Interviewer: The target is a DUF2442 domain-containing protein from Alphaproteobacteria: MSISAESVRFDQDQMWVSLSDGRVLGVPLAWFPRLMGASQAEREAVEISAFGLHWEGLDEDVSVAGLLSGRGDAGGIGGEAA

The starting antibody Fv, with each chain numbered sequentially, is: VH: EVQLVESGGGLVQPGGSLRLSCAASEFTFSLRKMSWVRQAPGKGLEWVSVIDRDGRTNYADSVKGRFTISRDNSKNTLYLQMNSLRAEDTGVYYCARVRWFRLLYWGQGTLVTVSS VL: DIQMTQSPSSLSASVGDRVTITCQASQDGGEPINWYQQKPGKAPKLLIFDNDKLETGVPSRFSASGSGTDFTFTISSLQPEDIATYYCHQEYNGRLTFGQGTRLEIK

Computed backbone of the complex, before any changes:
Amino acid sequence: MSISAESVRFDQDQMWVSLSDGRVLGVPLAWFPRLMGASQAEREAVEISAFGLHWEGLDEDVSVAGLLSGRGDAGGIGGEAA
Amino acid sequence: EVQLVESGGGLVQPGGSLRLSCAASEFTFSLRKMSWVRQAPGKGLEWVSVIDRDGRTNYADSVKGRFTISRDNSKNTLYLQMNSLRAEDTGVYYCARVRWFRLLYWGQGTLVTVSS
Amino acid sequence: DIQMTQSPSSLSASVGDRVTITCQASQDGGEPINWYQQKPGKAPKLLIFDNDKLETGVPSRFSASGSGTDFTFTISSLQPEDIATYYCHQEYNGRLTFGQGTRLEIK
């Protein structure tokens, strides 16, 4: 049975993801620069599924499995950098 | 409503180069993660490359070092520069808009044939 | 990288049959899979995402299940318009992987 996200809330520096197993995972917003730079209203405009969080306005995608394994900007590509 | 139109395919000799374009409309291109996916004749889908809104890229191992994905947000256009082409690069090349870890919108594809 | 292996590679079935296609990931990365339909001569179309959720407008005869490494796609009652090749797909750690595809024909 997979652990899934149920809700999320934000403070100044972190997002707090409530999980289906009862845990609350604290995630630094600094891992996700687009979230860090966003207003509270933009952060709260999040869509939640069992497997991820999506911000249509920011084009930010966060994997629940990524957060649990410690992959920060896992929705990013890890690009080759120019 | 989302429109993705690929162009630039054609016949090219092994070792040659080709640049594909994907014209995008009916969405805010500059804000969206985009991908190229190819399909050899009679074969399955193979992911080629992805680029996010910030210009970060990733590539399949089979094309890394030979292909370059890029975007020109002022023209709403995605590109794939293909160098050192090989026969196994032959196929239909699709551009697609990535949304929430899935390829929601696809173009109709452009054919690339690498043959002597 | 995670490899996606589909079975069978092709199959024939009669209208009204229940059709089952499987997809196996080489390891469990915790990410969900998606299923695409590609009709002959056309671009692929997303049918199912997040392992088992139907995309808007997709008929209810399509379903999917599974978790971990083993995933199943089902057509409960095959229709003539379901002739296509079906692909599973996963994004893991910024890389995208497709199964090799399953070609479905009507007897």
């Amino acid at each position: 049975m997979s652990i899934s996200a149920e809700s999320v809330r934000f403070d100044q520096d972190q997002m707090w993801v409530s999980l289906s197993d009862g845990r609350v995972l604290g995630v630094p917003l600094a891992w996700f620069p687009r979230l860090m730079g966003a207003s509270q209203a933009e952060r709260e405009a999040v869509e939640i599924s069992a497997f991820g969080l999506h911000w249509e306005g920011l084009d930010e995608d966060v994997s629940v499995a990524g957060l649990l394994s410690g992959r920060g900007d896992a929705g990013g590509i890890g690009g080759e950098a120019a | 409503e989302v429109q993705l139109v690929e162009s630039g395919g054609g016949l090219v000799q092994p070792g040659g180069s080709l640049r594909l374009s994907c014209a995008a409309s009916e969405f805010t291109f500059s804000l969206r993660k985009m991908s190229w996916v190819r399909q050899a004749p009679g074969k399955g889908l193979e992911w080629v490359s992805v680029i996010d809104r910030d210009g970060r890229t990733n590539y399949a191992d089979s094309v890394k070092g030979r292909f370059t994905i890029s975007r020109d947000n002022s023209k709403n256009t995605l590109y794939l520069q293909m160098n050192s082409l090989r026969a196994e690069d032959t196929g239909v090349y699709y551009c697609a808009r990535v949304r929430w870890f899935r390829l929601l919108y696809w173009g109709q594809g452009t054919l690339v044939t690498v043959s002597s | 990288d995670i490899q996606m292996t589909q079975s069978p590679s092709s199959l024939s079935a009669s209208v009204g049959d229940r059709v089952t296609i499987t997809c196996q990931a080489s390891q469990d990365g915790g990410e969900p899979i998606n299923w695409y339909q590609q009709k002959p001569g056309k671009a692929p179309k997303l049918l199912i995402f997040d392992n088992d959720k139907l995309e808007t407008g997709v008929p209810s005869r399509f379903s999917a299940s599974g978790s971990g490494t083993d995933f199943t796609f089902t057509i409960s009652s095959l229709q003539p318009e379901d002739i296509a090749t079906y692909y599973c797909h996963q994004e893991y750690n910024g890389r995208l992987t497709f199964g090799q595809g399953t070609r479905l024909e009507i007897k």

Designer: All structures and outcomes here come from computational predictions of the interface, not from measurements.

Interviewer: What happens with L31→I in CDR-H1 of the heavy chain (HC), plus Y92→K in CDR-L3 of the light chain (LC)?

Designer: A predicted gain, so this becomes the parent sequence. HC L31 grazes target D59, and isoleucine also brushes E56 and G57. LC Y92 rests against target R71, whereas lysine brings a like charge near it. LC N93 gains a hydrogen bond to that arginine, which may compensate, but neither mutation can be credited alone.

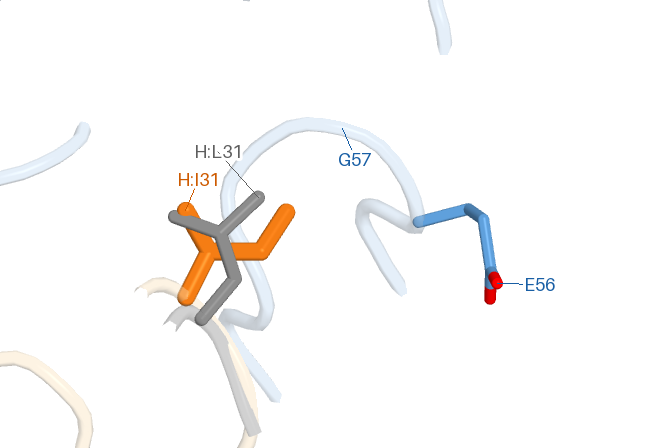
HC L31→I beside target E56 and G57, with the old side chain gray, the new one orange and target residues blue. In every panel, a dashed line is a polar contact in that particular model; some don't hold up in repeat predictions, and the text doesn't count them.

Interviewer: How about HC D52→F with HC D54→R, in CDR-H2?

Designer: Computed binding falls sharply. Both aspartates form salt bridges with target R34 in the parent sequence, and the variant cannot be placed reliably. Removing both acids while adding a positive charge probably makes the loop a poor match for that arginine.

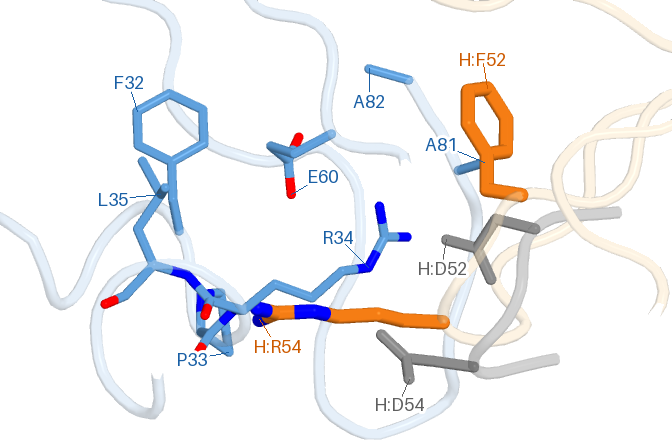
HC D52→F and D54→R, overlaid on the earlier pose near target R34 and E60.

Interviewer: And HC W100→F, in CDR-H3?

Designer: Computed binding goes up, and the mutation is kept. Phenylalanine gives up tryptophan's side-chain contacts with target I48 and D61, but still lies against E47, S49, G52, L53 and H54 and keeps the backbone hydrogen bond to D61. The smaller ring may sit more comfortably on these strands. Elsewhere, LC N51 meets target F51, and LC K92 is no longer close to target R71.

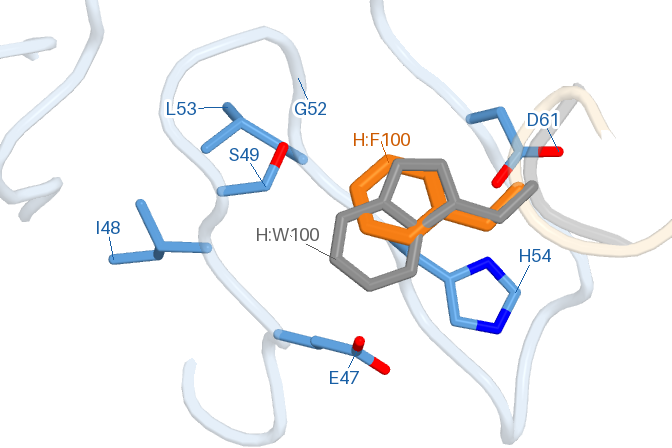
HC W100→F among target E47, I48, S49, G52, L53, H54 and D61.

Interviewer: What does HC R56→N with HC T57→I do in CDR-H2?

Designer: The prediction hardly moves, so the parent sequence stays. HC R56 loses its salt bridge to target D73, and the asparagine leans on target I77 instead. Either residue at HC 57 only skims I77. That salt bridge seems dispensable, or the new contact offsets it.

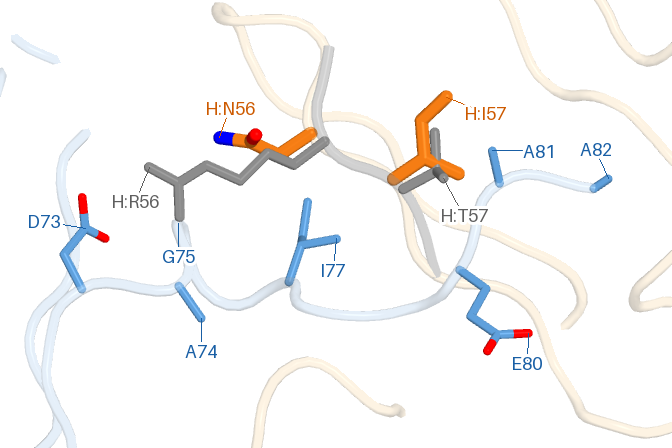
HC R56→N and T57→I near target D73, I77 and E80.

Interviewer: And HC T57→I alone?

Designer: Computed binding is essentially unchanged, and it is not kept. Both side chains only brush target I77 and E80, so extra hydrophobicity probably has little to work with.

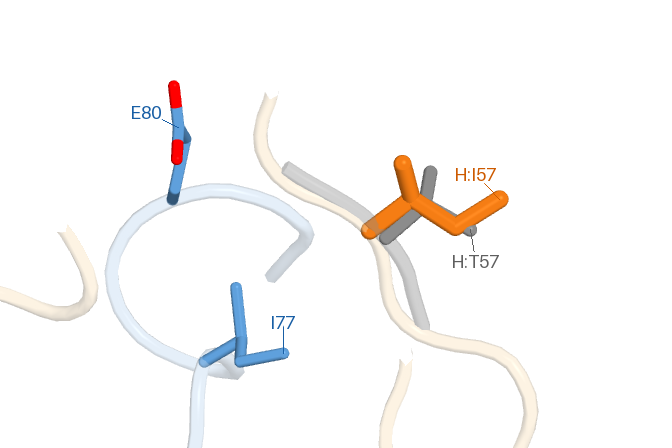
HC T57→I beside target I77 and E80.

Interviewer: What about its neighbor, HC N58→L?

Designer: This brings a large predicted loss. Leucine keeps asparagine's contact with target I77 and adds E80, which does not explain the drop. The cost may lie in CDR-H3, where HC R99 loses target E47 and H54, and HC F100 loses target S49.

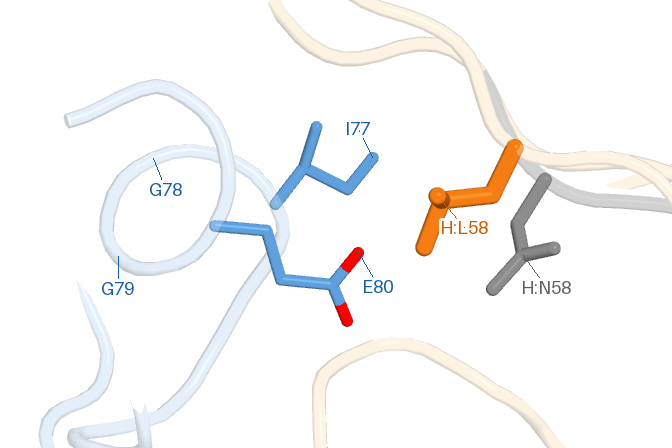
HC N58→L beside target I77, G78, G79 and E80.

Interviewer: How does HC R99→G in CDR-H3 fare with LC G29→L in CDR-L1?

Designer: Computed binding goes down steeply. HC R99 forms salt bridges with target E47 and E56 and lies against H54, while glycine merely grazes D61. LC 29 stays at the fringe of target A65 either way. Losing the arginine between two acids is the likelier cause, though the mutations are not separated.

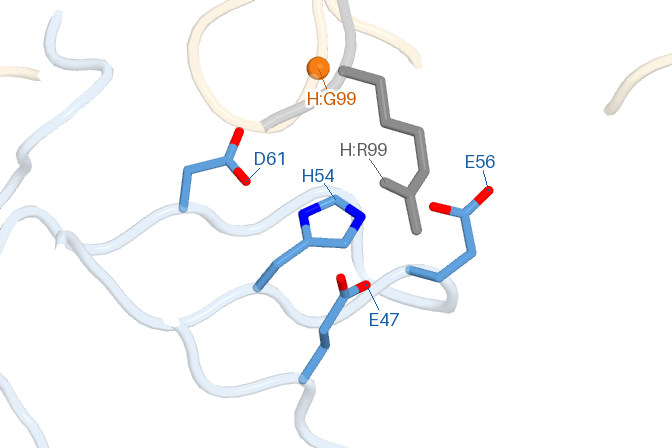
HC R99→G with target E47, H54, E56 and D61.

Interviewer: What if HC I31→L restores the original leucine, together with LC E31→M in CDR-L1?

Designer: The pair gives a predicted gain and is carried forward. HC L31 goes back to brushing only target D59. LC 31 trades a salt bridge with target R71 for methionine packing against S63. An exposed salt bridge can be worth little because water competes for both charges, so the trade may be favorable, but the gain belongs to the pair.

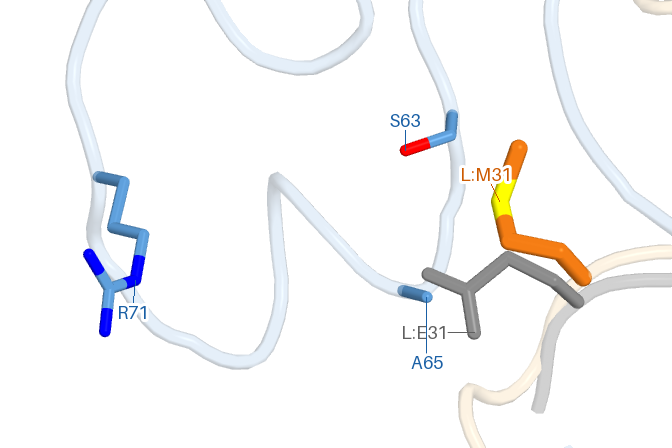
LC E31→M with target S63, A65 and R71.

Interviewer: What comes of HC K33→N in CDR-H1 with HC D54→G?

Designer: A heavy predicted loss, with no dependable binding pose. In the parent sequence, HC K33 contacts target I77 and makes a backbone hydrogen bond to D59, while HC D54 pairs with target R34. Shortening the lysine and removing the acid plausibly weakens both attachments at once.

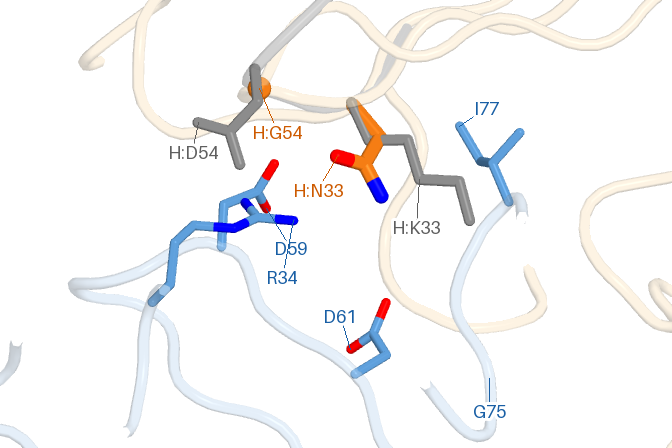
HC K33→N and D54→G, overlaid on the earlier pose near target R34, D59 and I77.

Interviewer: And HC F101→N, in CDR-H3?

Designer: Computed binding drops sharply, and the position of the Fv becomes uncertain. The phenylalanine lies across target D61 and S63. A small polar amide probably cannot replace the broad surface its ring lays on that strand.

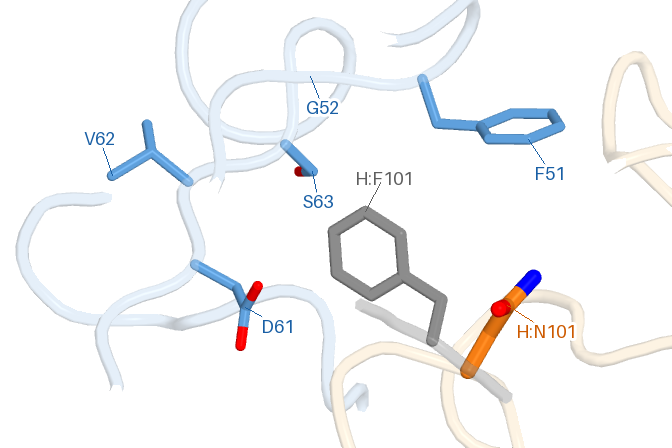
HC F101→N near target F51, D61, V62 and S63.

Interviewer: What about LC P32→L, in CDR-L1?

Designer: The predicted loss is large. Proline sits against target F51, and with leucine no convincing pose emerges. Both are nonpolar, so what matters may be proline's compact ring or its restraint on the loop.

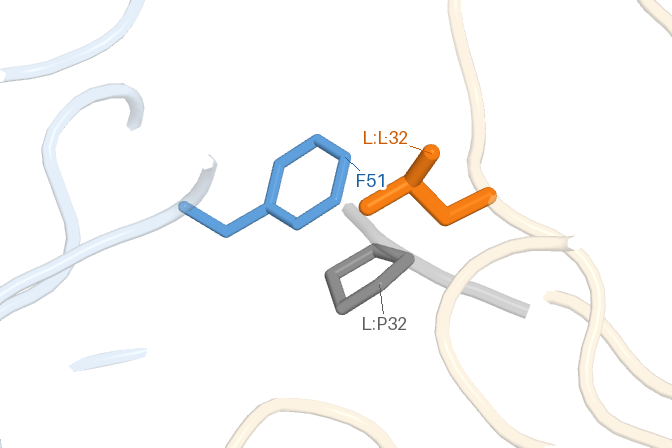
LC P32→L beside target F51.

Interviewer: How does HC F100→H do with LC D50→Q in CDR-L2?

Designer: Computed binding goes far down. Histidine hydrogen-bonds to target E56 and D61 and still meets H54, but gives up phenylalanine's packing on E47, S49, G52 and L53. HC R99 also loses target E47 and H54. LC 50 contacts target F51 either way, so I suspect the more polar ring, though this variant cannot isolate it.

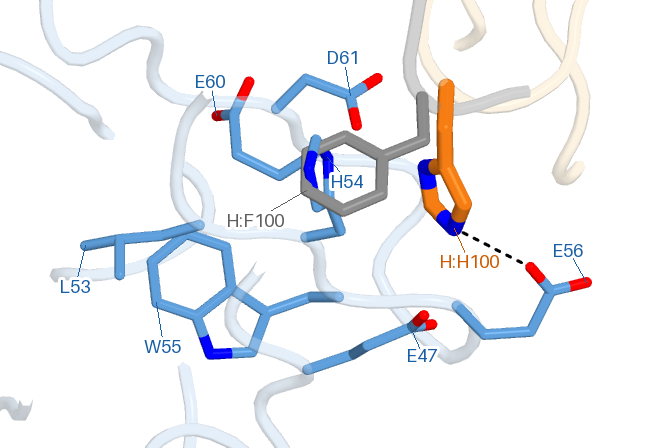
HC F100→H near target E47, L53, H54, E56 and D61.

Interviewer: What does HC N58→L do on the current parent sequence?

Designer: This time the prediction is about level, and the mutation is left out. Leucine contacts target I77 just as asparagine does, and the CDR-H3 contacts survive. That suggests the earlier loss is not simply a poor local fit of leucine.

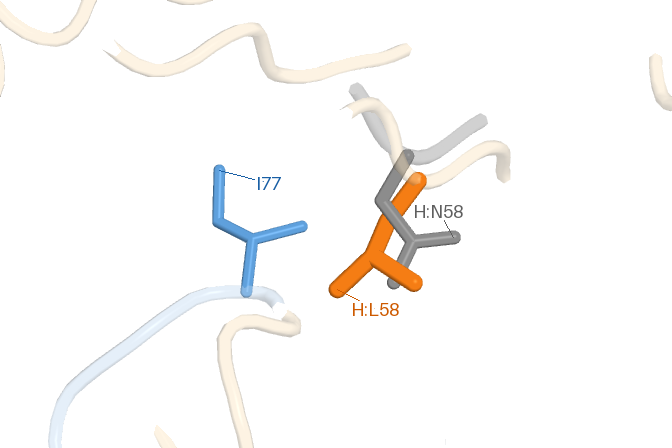
HC N58→L beside target I77.

Interviewer: And LC E91→S, in CDR-L3?

Designer: It produces a large predicted loss. Neither residue makes a lasting contact with the target, and HC K33 even gains a salt bridge to target D61. The contacts leave this unexplained, although the glutamate might support the antibody's own loops.

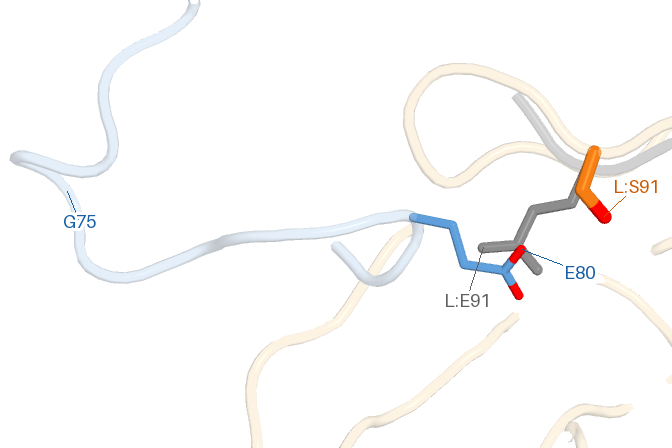
LC E91→S with target G75 and E80.

Interviewer: What happens with HC L31→S and HC K33→V?

Designer: Computed binding falls a long way, and no pose is trustworthy. HC L31 only skims target D59, whereas HC K33 holds D59 through the backbone and reaches I77. Both variants that shorten this lysine fare badly, which hints that it matters, but each carries another mutation.

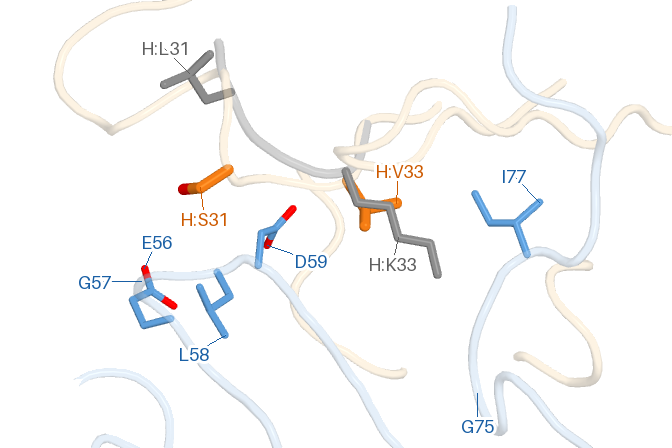
HC L31→S and K33→V, overlaid on the earlier pose near target E56, D59 and I77.

Interviewer: How about HC I51→W, in CDR-H2?

Designer: The result is a steep predicted loss. Isoleucine grazes target I77, tryptophan makes no consistent contact, and the pose moves. HC R53 gains contacts with target D59 and E60, but HC R32 lets go of target E56, and HC V50 of target I77. The bulky ring may distort the base of the loop.

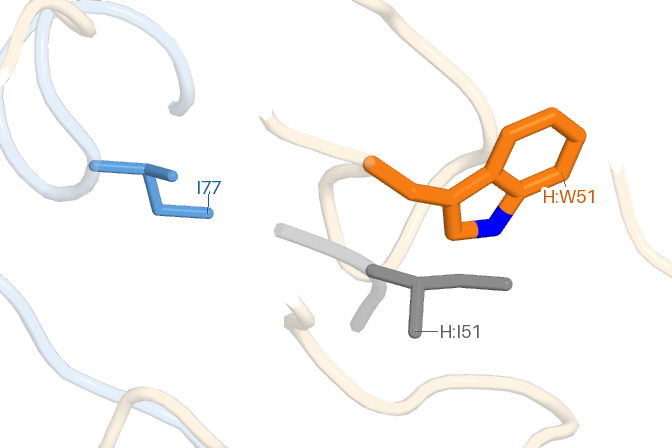
HC I51→W near target I77.

Interviewer: And HC R32→P, in CDR-H1?

Designer: Computed binding rises, making this the new parent sequence. Arginine's salt bridge and hydrogen bond to target E56 disappear, and proline just brushes D59. Meanwhile HC R99 gains a hydrogen bond to target H54, and HC F101 reaches target F51. Proline may steady CDR-H1 and let CDR-H3 settle, and HC R97 and R99 still pair with target E56.

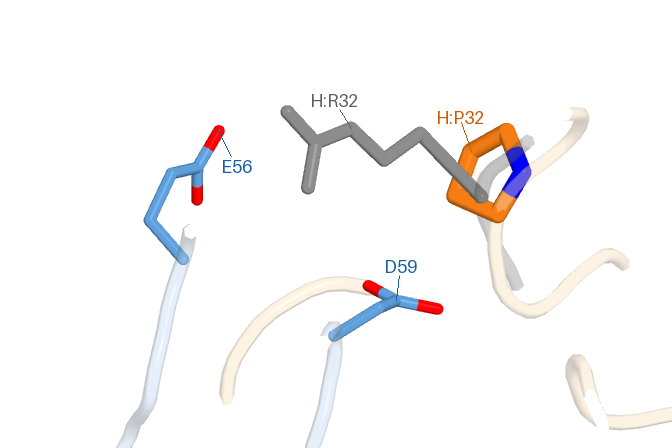
HC R32→P with target E56 and D59.

Interviewer: With that proline in place, what does HC N58→L do?

Designer: There is no real predicted change, so asparagine stays. Leucine packs against target I77 and E80, where asparagine now only skims I77. HC D54 moves away from the like charge of target E60, but LC G94 loses its backbone hydrogen bond to target G76. These effects may cancel.

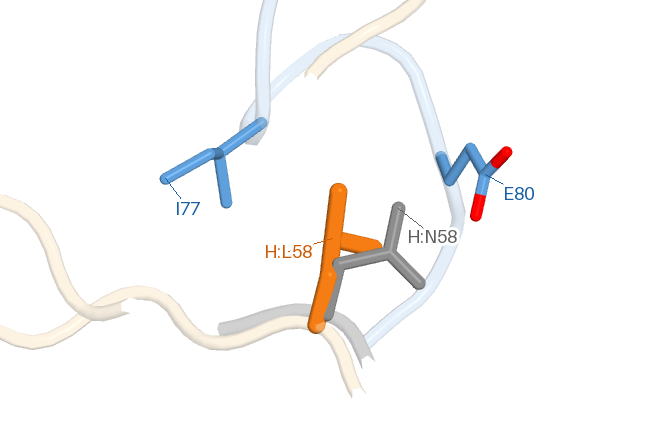
HC N58→L beside target I77 and E80.

Interviewer: Which design comes out best overall?

Designer: The one with HC R32→P, HC W100→F, LC E31→M and LC Y92→K. It has a confidently modelled interface and a large predicted gain over the start: VH: EVQLVESGGGLVQPGGSLRLSCAASEFTFSLPKMSWVRQAPGKGLEWVSVIDRDGRTNYADSVKGRFTISRDNSKNTLYLQMNSLRAEDTGVYYCARVRFFRLLYWGQGTLVTVSS VL: DIQMTQSPSSLSASVGDRVTITCQASQDGGMPINWYQQKPGKAPKLLIFDNDKLETGVPSRFSASGSGTDFTFTISSLQPEDIATYYCHQEKNGRLTFGQGTRLEIK

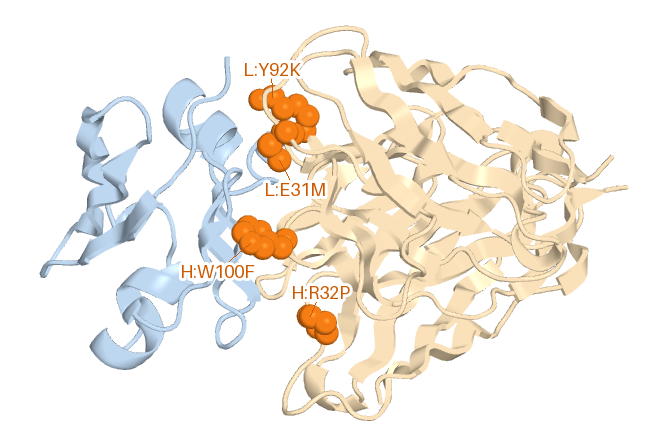
The final complex, with the target pale blue, the binder pale orange and side chains that differ from the start as orange spheres.

Interviewer: What does this target want from a binder?

Designer: The predictions favor aromatic rings on its strands: phenylalanine rather than tryptophan at HC 100, against target E47, S49 and G52 to H54, and phenylalanine at HC 101, against target F51, D61 and S63. LC P32 meets target F51 too, and proline is also preferred at HC 32.

They also appear to favor matched charges, with HC R99 between target E47 and E56, and HC D52 and D54 near target R34, plus the long HC K33 beside target D59 and I77. That evidence comes from paired mutations, so it is less certain. Other salt bridges look expendable, including the original ones at HC 32, HC 56 and LC 31, and added hydrophobicity at HC 57 or 58 brings no predicted gain.

The predictions argue against polar replacements for the CDR-H3 phenylalanines, stripping the acids from CDR-H2, and putting leucine at LC 32. They also favor keeping HC I51 and LC E91, where a single mutation is costly despite little or no contact with the target.